Target, a DUF4926 domain-containing protein from Corynebacterium: MPFNLFQTVRLTTDIPADESIDPPEPALSAGTTGTVVDLLDGTAYLVEFADDQGRTIALPALTEDQITRA

Starting nanobody, numbered sequentially along the chain: DVQLVESGGGLVQPGGSLRLSCAYSGSISSIIKIDWYRQAPGKERELVAGIFVFRYIGADSTNYADSVKGRFTISRDSAKNTVYLQMNSLKPEDTAVYYCNARVLVSLKTKAYWGQGTQVTVSS

Backbone model:
């Protein structure tokens, strides 16, 4: 496992906005940092991106190649 | 599907306390995070507090809006499938409808569900 729970990670690619969820999740740029909050079975990580007040702005499932060590 | 039911709202004097409950049911093993939001008349919904409830991570993580830090506490009782919001030192500015929101993960897709809300009124 290259990433652990609660590790700070950085996007390697842009993630498009998700208007299908309420509240909507905005687009995220490569280089944005987030926190690993779950290790998903075999393929992905659940990563929280939060604003400066700790509000979750996006909670995407990301593959290992979409994130790197911060 | 996940269902959320809020309760515990009411009328309280400034300086008083209330405890809100958010009971969750349905496909609860897929719930990642529960947040409390509030909305006062004529204002946008705003985050109040959040807690991670994912059963396999082993630890809860909480966050609070600056306006409620030190006064409100979010907690979880996993045996009762309920998230609580303990609200102390209530102010008229806390008057709002309080909603819980659950983020769930199904087949690598995040979805969200809202409760119907509970009214909190802080007034003399």
């Amino acid at each position: 496992m290259p990433f652990n729970l609660f590790q700070t990670v950085r996007l390697t690619t842009d993630i498009p906005a998700d208007e299908s969820i309420d509240p909507p999740e905005p687009a995220l740029s490569a280089g944005t940092t987030g926190t690993v909050v779950d290790l998903l079975d075999g393929t992905a990580y659940l990563v929280e991106f939060a604003d400066d007040q700790g509000r979750t702005i996006a909670l995407p499932a990301l593959t290992e190649d979409q994130i790197t060590r911060a | 599907d996940v269902q959320l039911v809020e309760s515990g709202g009411g009328l309280v004097q400034p300086g008083g306390s209330l405890r809100l409950s958010c009971a969750y049911s349905g496909s609860i093993s897929s719930i990642i995070k529960i947040d409390w939001y509030r909305q006062a008349p004529g204002k946008e919904r705003e985050l109040v507090a959040g807690i991670f409830v994912f059963r396999y991570i082993g630890a809860d993580s909480t966050n609070y809006a600056d306006s409620v830090k030190g006064r409100f506490t979010i907690s979880r009782d996993s045996a009762k499938n309920t998230v609580y919001l303990q609200m102390n030192s209530l102010k008229p500015e806390d008057t709002a409808v309080y909603y819980c929101n659950a983020r769930v993960l199904v087949s690598l897709k995040t979805k969200a569900y809202w409760g119907q809300g509970t009214q909190v009124t802080v007034s003399s």

Nothing was measured; all structures and effects on binding were computed predictions.

## Mutant 1: N101G/L108Q

The CDR3 pair N101G/L108Q gave weaker predicted binding than the starting design. Binder N101 had only grazed target D22 and P23, while L108 had rested against target A61. The mutant could not be placed reliably on the target, so its contacts offered no explanation, and neither substitution could be blamed alone.

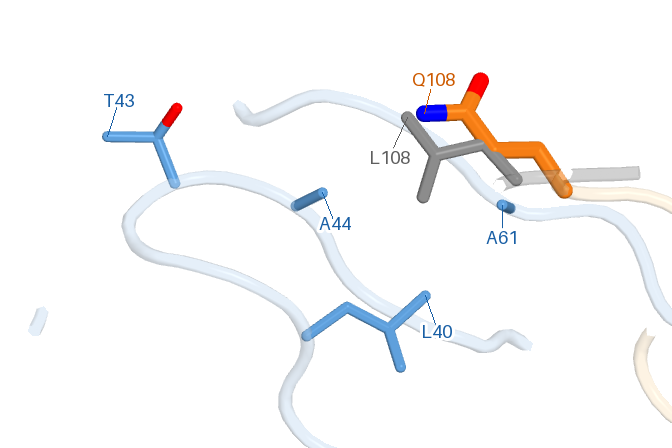
L108Q near target L40, T43, A44 and A61, with the old side chain in gray, the new one in orange and target residues in blue. Throughout, dashed lines are the polar contacts of just the one model drawn; the description keeps to bonds found in a majority of the models.

## Mutant 2: V53A

Predicted binding became stronger with V53A in CDR2, and the substitution was kept. The valine had made no consistent contact, whereas the alanine packed against target F6 in a shifted pose. Binder K33 gained a salt bridge to target E48, and framework residues E44 and R45 engaged target R55 through a salt bridge and a backbone hydrogen bond, respectively. Some packing on target L59, R55 and E48 was lost. The smaller side chain may have let the nanobody settle where these charges could pair.

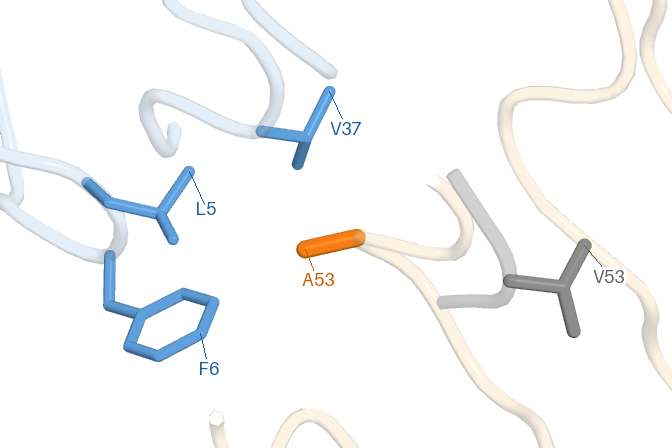
V53A near target L5, F6 and V37, with the old binder laid onto the new pose.

## Mutant 3: Y56K

Y56K in CDR2 weakened predicted binding relative to the best design so far, which now carried V53A. The tyrosine had packed against target L5, D38 and L39, with hydrogen bonds to D38 and the L39 backbone. Lysine still touched L39 and formed a salt bridge with target D41, but the pose moved and the salt bridges from binder K33 and E44 broke. The new charge pairing apparently could not replace a ring that offered both packing and hydrogen bonding.

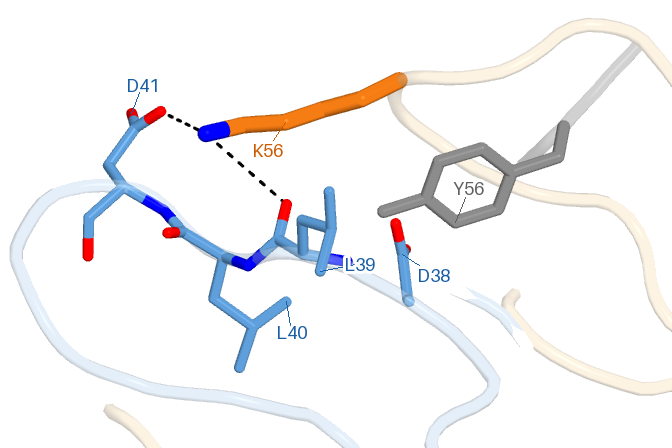
Y56K beside target D38, L39, L40 and D41, with the old binder superposed on the new pose.

## Mutant 4: Y56G

Y56G also left predicted binding weaker. Glycine, having no side chain, kept none of the tyrosine's contacts, and binder A53 and A59 came away from target F6. New packing elsewhere, on target E48 and D38, did not make up the difference. Together with the lysine result, this suggested that the tyrosine's own interactions mattered.

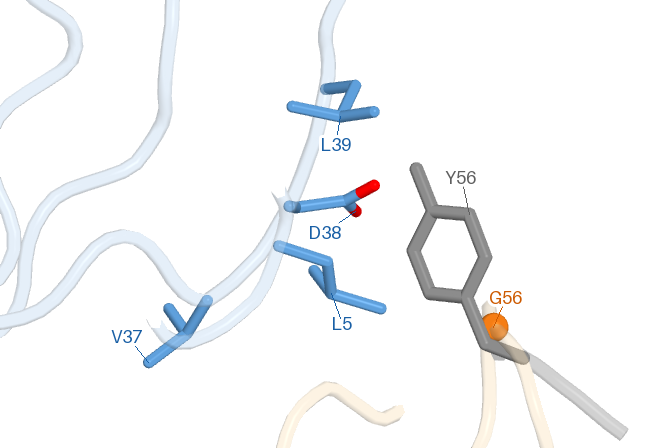
Y56G with target L5, V37, D38 and L39.

## Mutant 5: R103I

With R103I in CDR3, the nanobody was predicted to bind more weakly. The arginine had lain along target P23, T56 and L59 and ended in a salt bridge with target E25. Isoleucine only brushed L59, and binder E44 lost its salt bridge to target R55. A short, branched side chain probably lacked both the reach and the charge for this site.

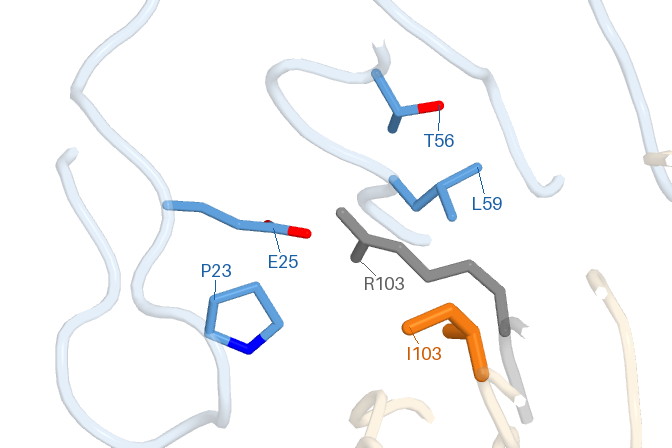
R103I among target P23, E25, T56 and L59.

## Mutant 6: I32P

The CDR1 substitution I32P led to weaker predicted binding. Proline packed against target L46 as isoleucine had, but the pose changed: binder E44 and R45 lost their bonds to target R55, and binder F52 left target F6. Since the local contact survived, the cost may have come from proline's restriction of the loop backbone.

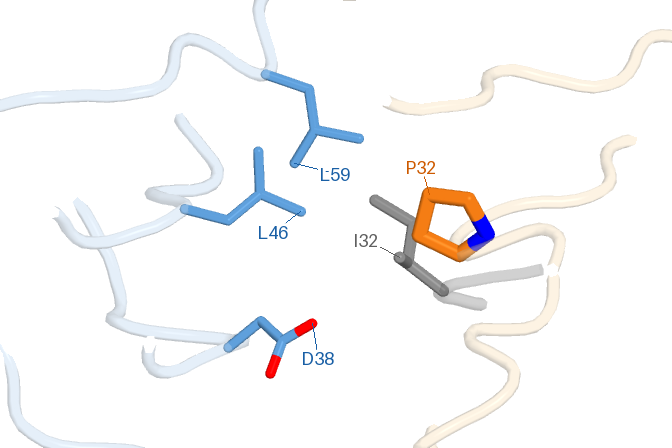
I32P near target D38, L46 and L59.

## Mutant 7: R55K/K111Y

Predicted binding was far weaker for R55K/K111Y. In CDR2, the binder's R55 had formed a salt bridge with target D38, whereas lysine found no lasting partner despite its like charge. In CDR3, position 111 traded a faint contact with target D22 for one with I21. Losing arginine's longer reach and broad charged group was a plausible cause, but the two substitutions were not tested separately.

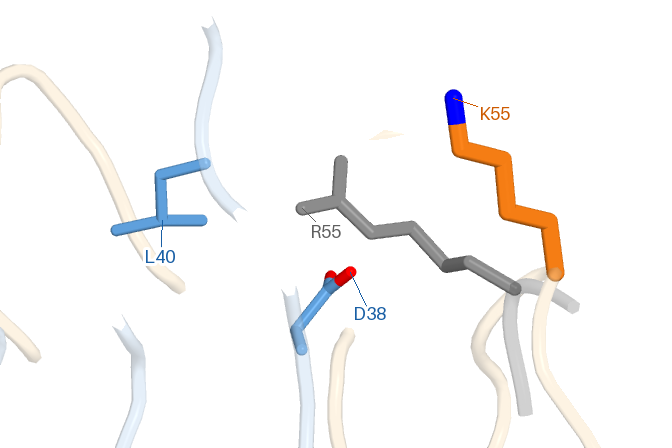
Binder substitution R55K beside target D38 and L40.

## Mutant 8: F52W

Enlarging a CDR2 ring through F52W made predicted binding weaker. Phenylalanine had sat against target F6 and V37. Tryptophan kept V37 but lay against target E48 and L59 instead of F6, and in the altered pose binder K33 lost its bonds to target E48 and T56. The larger ring seemed to fit only at its neighbours' expense.

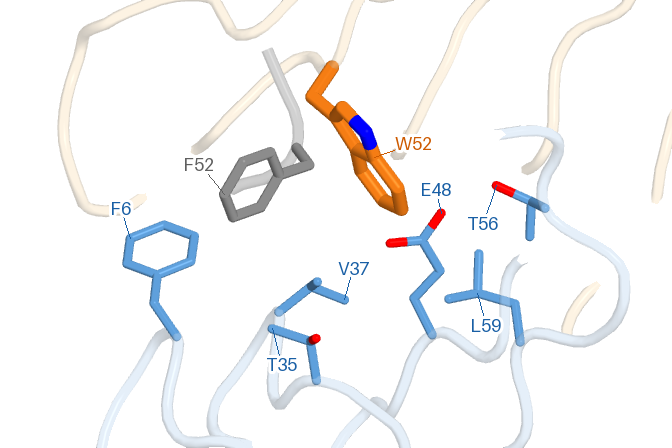
F52W with target F6, V37, E48, T56 and L59.

## Mutant 9: I32V/T110A

I32V/T110A strengthened predicted binding, and both substitutions joined V53A in the best design so far. In CDR1, valine preserved the packing on target L46. In CDR3, alanine kept the threonine's contact with target L59 but not with L46. Binder K33 lost its hydrogen bond to target T56, and R103 no longer packed against target P23 or T56. These losses did not explain the gain, which could not be assigned to either substitution.

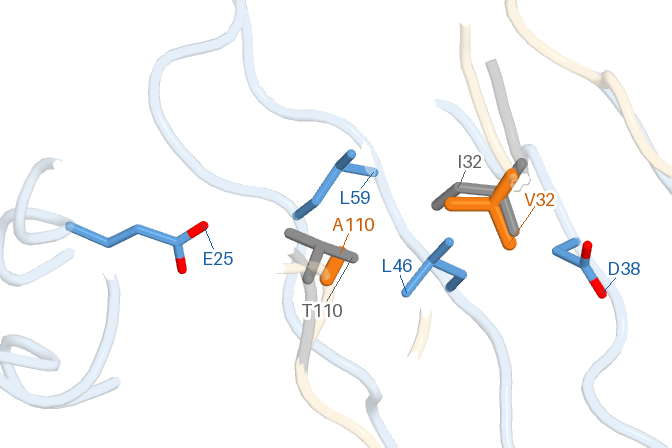
I32V and T110A with target E25, D38, L46 and L59.

## Mutant 10: K33N/F52N

K33N/F52N, spanning CDR1 and CDR2, was predicted to bind far more weakly than the best design so far. Binder K33 had paired with target E48, and F52 had packed against target F6. N33 scarcely reached target T56, while N52 hydrogen-bonded to T56 and the target G54 backbone in a shifted pose. These polar contacts appeared to be a poor exchange for a salt bridge and aromatic packing, though each substitution's share was unknown.

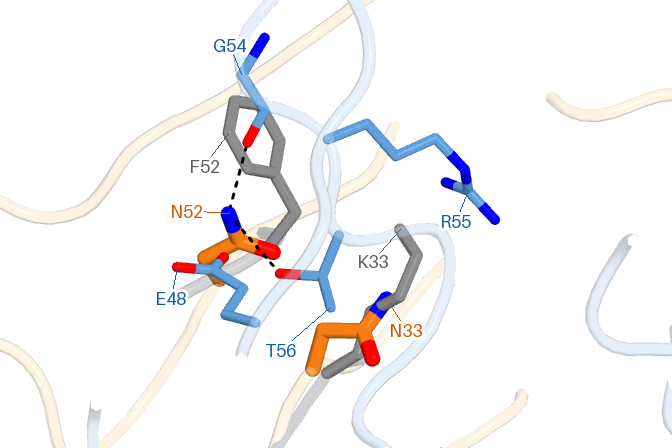
K33N and F52N near target E48, G54, R55 and T56, with the old binder laid onto the new pose.

## Mutant 11: D35E

Predicted binding was essentially unchanged by D35E in CDR1, which was not kept. Aspartate had made only marginal contact with target T56, and the longer glutamate hydrogen-bonded to its backbone. As the pose shifted, binder K33 gained hydrogen bonds to target G54 and T56, while E44 and R45 lost their bonds to target R55. The gains and losses may have cancelled.

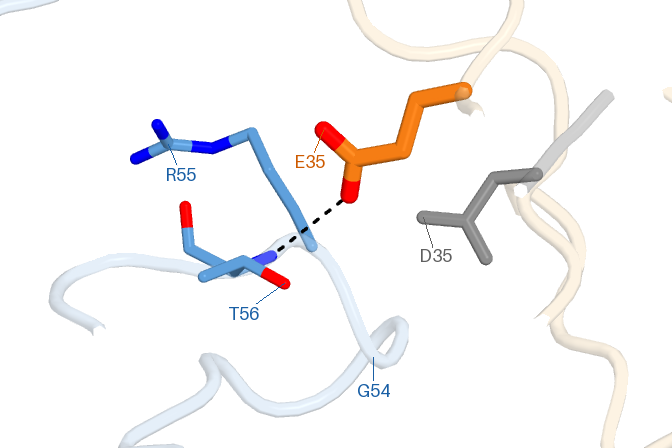
D35E beside target G54, R55 and T56.

## Mutant 12: K33Q/A112K

Combining CDR1 and CDR3 substitutions in K33Q/A112K made predicted binding much weaker. Binder K33 had supplied the salt bridge to target E48, and A112 had lightly touched target D22 and P23. No dependable pose emerged for the mutant. Neutral glutamine could not have kept the salt bridge, but the added bulk and charge at 112 might also have contributed.

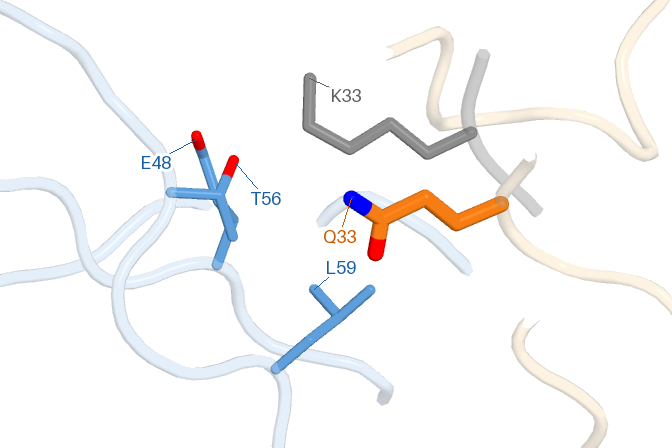
K33Q with target E48, T56 and L59.

## Mutant 13: A112R

On its own, A112R in CDR3 gave weaker predicted binding. Like alanine, arginine merely skimmed target D22 and P23, forming no salt bridge with the aspartate. Meanwhile, binder framework residues Y37, E44 and R45 lost their contacts with target R55. The long side chain seemed to disturb that patch without gaining anything locally.

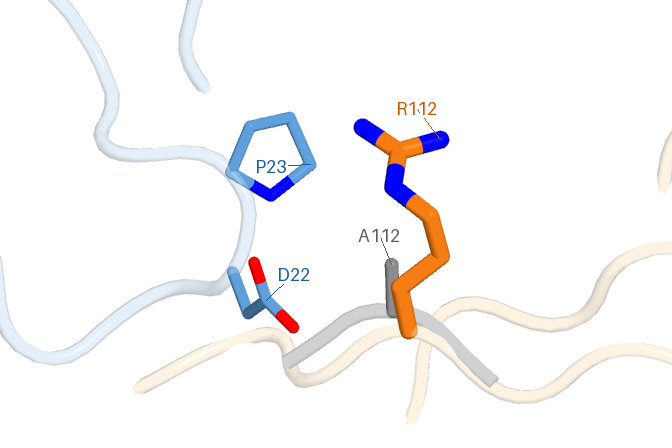
A112R next to target D22 and P23.

## Mutant 14: K111M

K111M in CDR3 produced stronger predicted binding and was carried forward. Lysine had hardly touched target I21, whereas methionine packed against it, and binder K109 gained a hydrogen bond to target S20. A flexible, uncharged side chain probably suited the hydrophobic isoleucine better. The tyrosine tried here in mutant 7 had not achieved that packing, so shape may have mattered too.

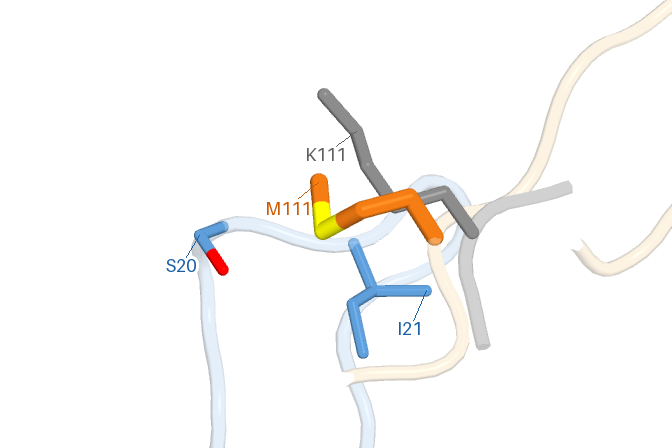
K111M beside target S20 and I21.

## Mutant 15: K33L

Against the updated best design so far, K33L in CDR1 was far weaker in predicted binding. Leucine packed against target T56 but could not replace the salt bridge to target E48. The pose moved, and binder Y37, E44 and R45 lost their hold on target R55. This substitution isolated position 33, and it agreed with the asparagine and glutamine double mutants in suggesting that the positive charge helped set the pose.

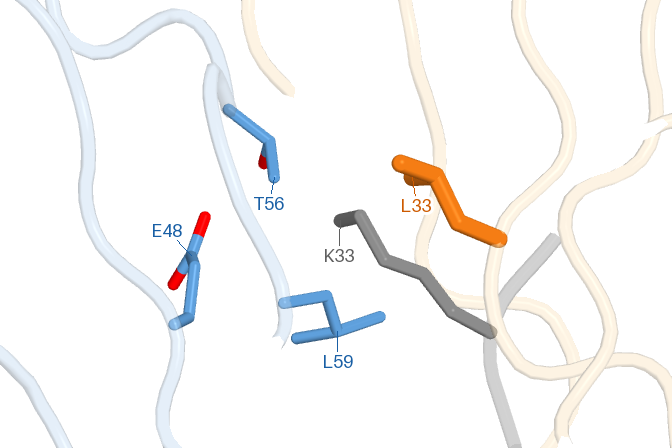
K33L near target E48, T56 and L59.

## Mutant 16: L108D

Much weaker predicted binding followed L108D in CDR3. Leucine had made only glancing contact with target L40 and A61, and aspartate still grazed A61, so the contacts alone did not explain so large an effect. One possibility was the cost of partly burying a charge beside nonpolar residues. Mutant 1 had also made this position polar and fared worse, although alongside another substitution.

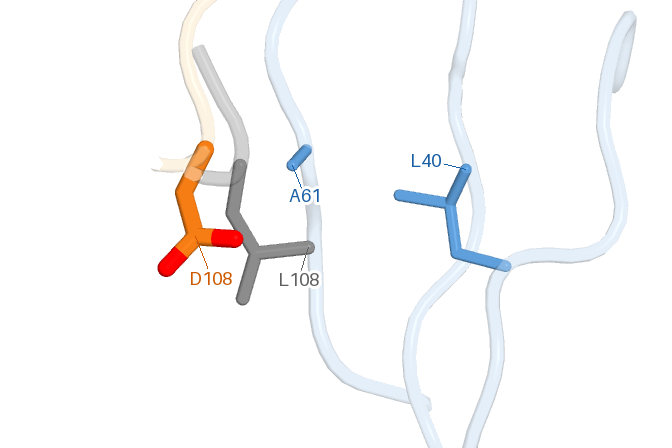
L108D with target L40 and A61.

## Mutant 17: R103W/M111S

The CDR3 pair R103W/M111S greatly weakened predicted binding. Tryptophan kept the arginine's packing on target L59 and added P23 and T56, but gave up the salt bridge to target E25. Serine lost the methionine's packing on target I21 and only brushed D22. New hydrogen bonds from binder K33 and A112 did not compensate. Either loss could have mattered, given the earlier results for R103I and K111M.

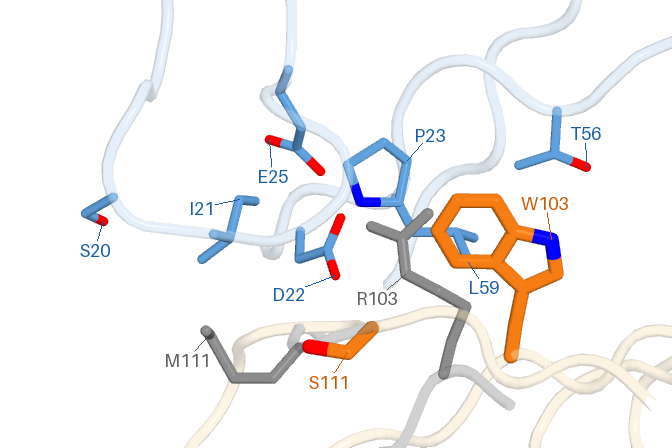
R103W and M111S with target I21, D22, P23, E25, T56 and L59.

## The best design and what the predictions favored

The best design overall carried I32V/V53A/T110A/K111M. Its predicted binding was far stronger than that of the start, and its interface was modelled with confidence.

Final sequence: DVQLVESGGGLVQPGGSLRLSCAYSGSISSIVKIDWYRQAPGKERELVAGIFAFRYIGADSTNYADSVKGRFTISRDSAKNTVYLQMNSLKPEDTAVYYCNARVLVSLKAMAYWGQGTQVTVSS

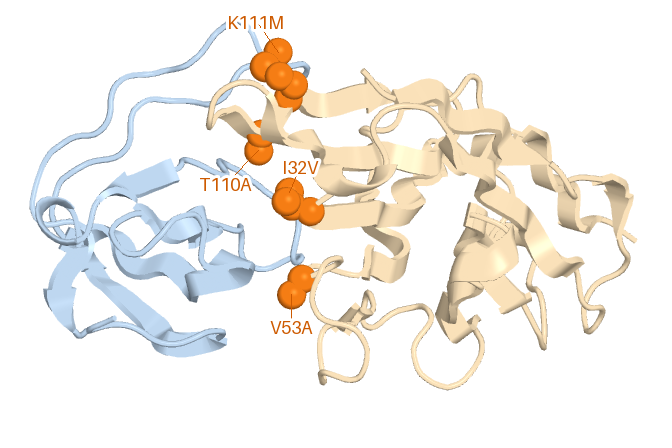
The whole final complex, with the target in pale blue, the binder in pale orange and the side chains that differ from the start as orange spheres.

The predictions favored positive binder side chains that reached the target's acidic residues: K33 to E48 most clearly, along with R103 to E25 and R55 to D38. Binder K109 also paired with target D18, and framework residues Y37, E44, R45 and L47 gathered around target R55, though none of these was varied.

In CDR2, the preferred residues were phenylalanine at 52 against target F6 and V37, a small alanine at 53 against F6, and tyrosine at 56 for packing and hydrogen bonds around target L5, D38 and L39. Elsewhere, nonpolar binder residues fared best: M111 on target I21, L108 near target L40 and A61, and the compact V32 and A110, tested together, on target L46 and L59.

The predictions disfavored removing the charge at binder position 33 or 103, an aspartate at 108, a proline at 32, and the extra bulk of tryptophan at 52 or arginine at 112. New local contacts generally did not pay when they came at the cost of the salt bridges to target E48 or E25.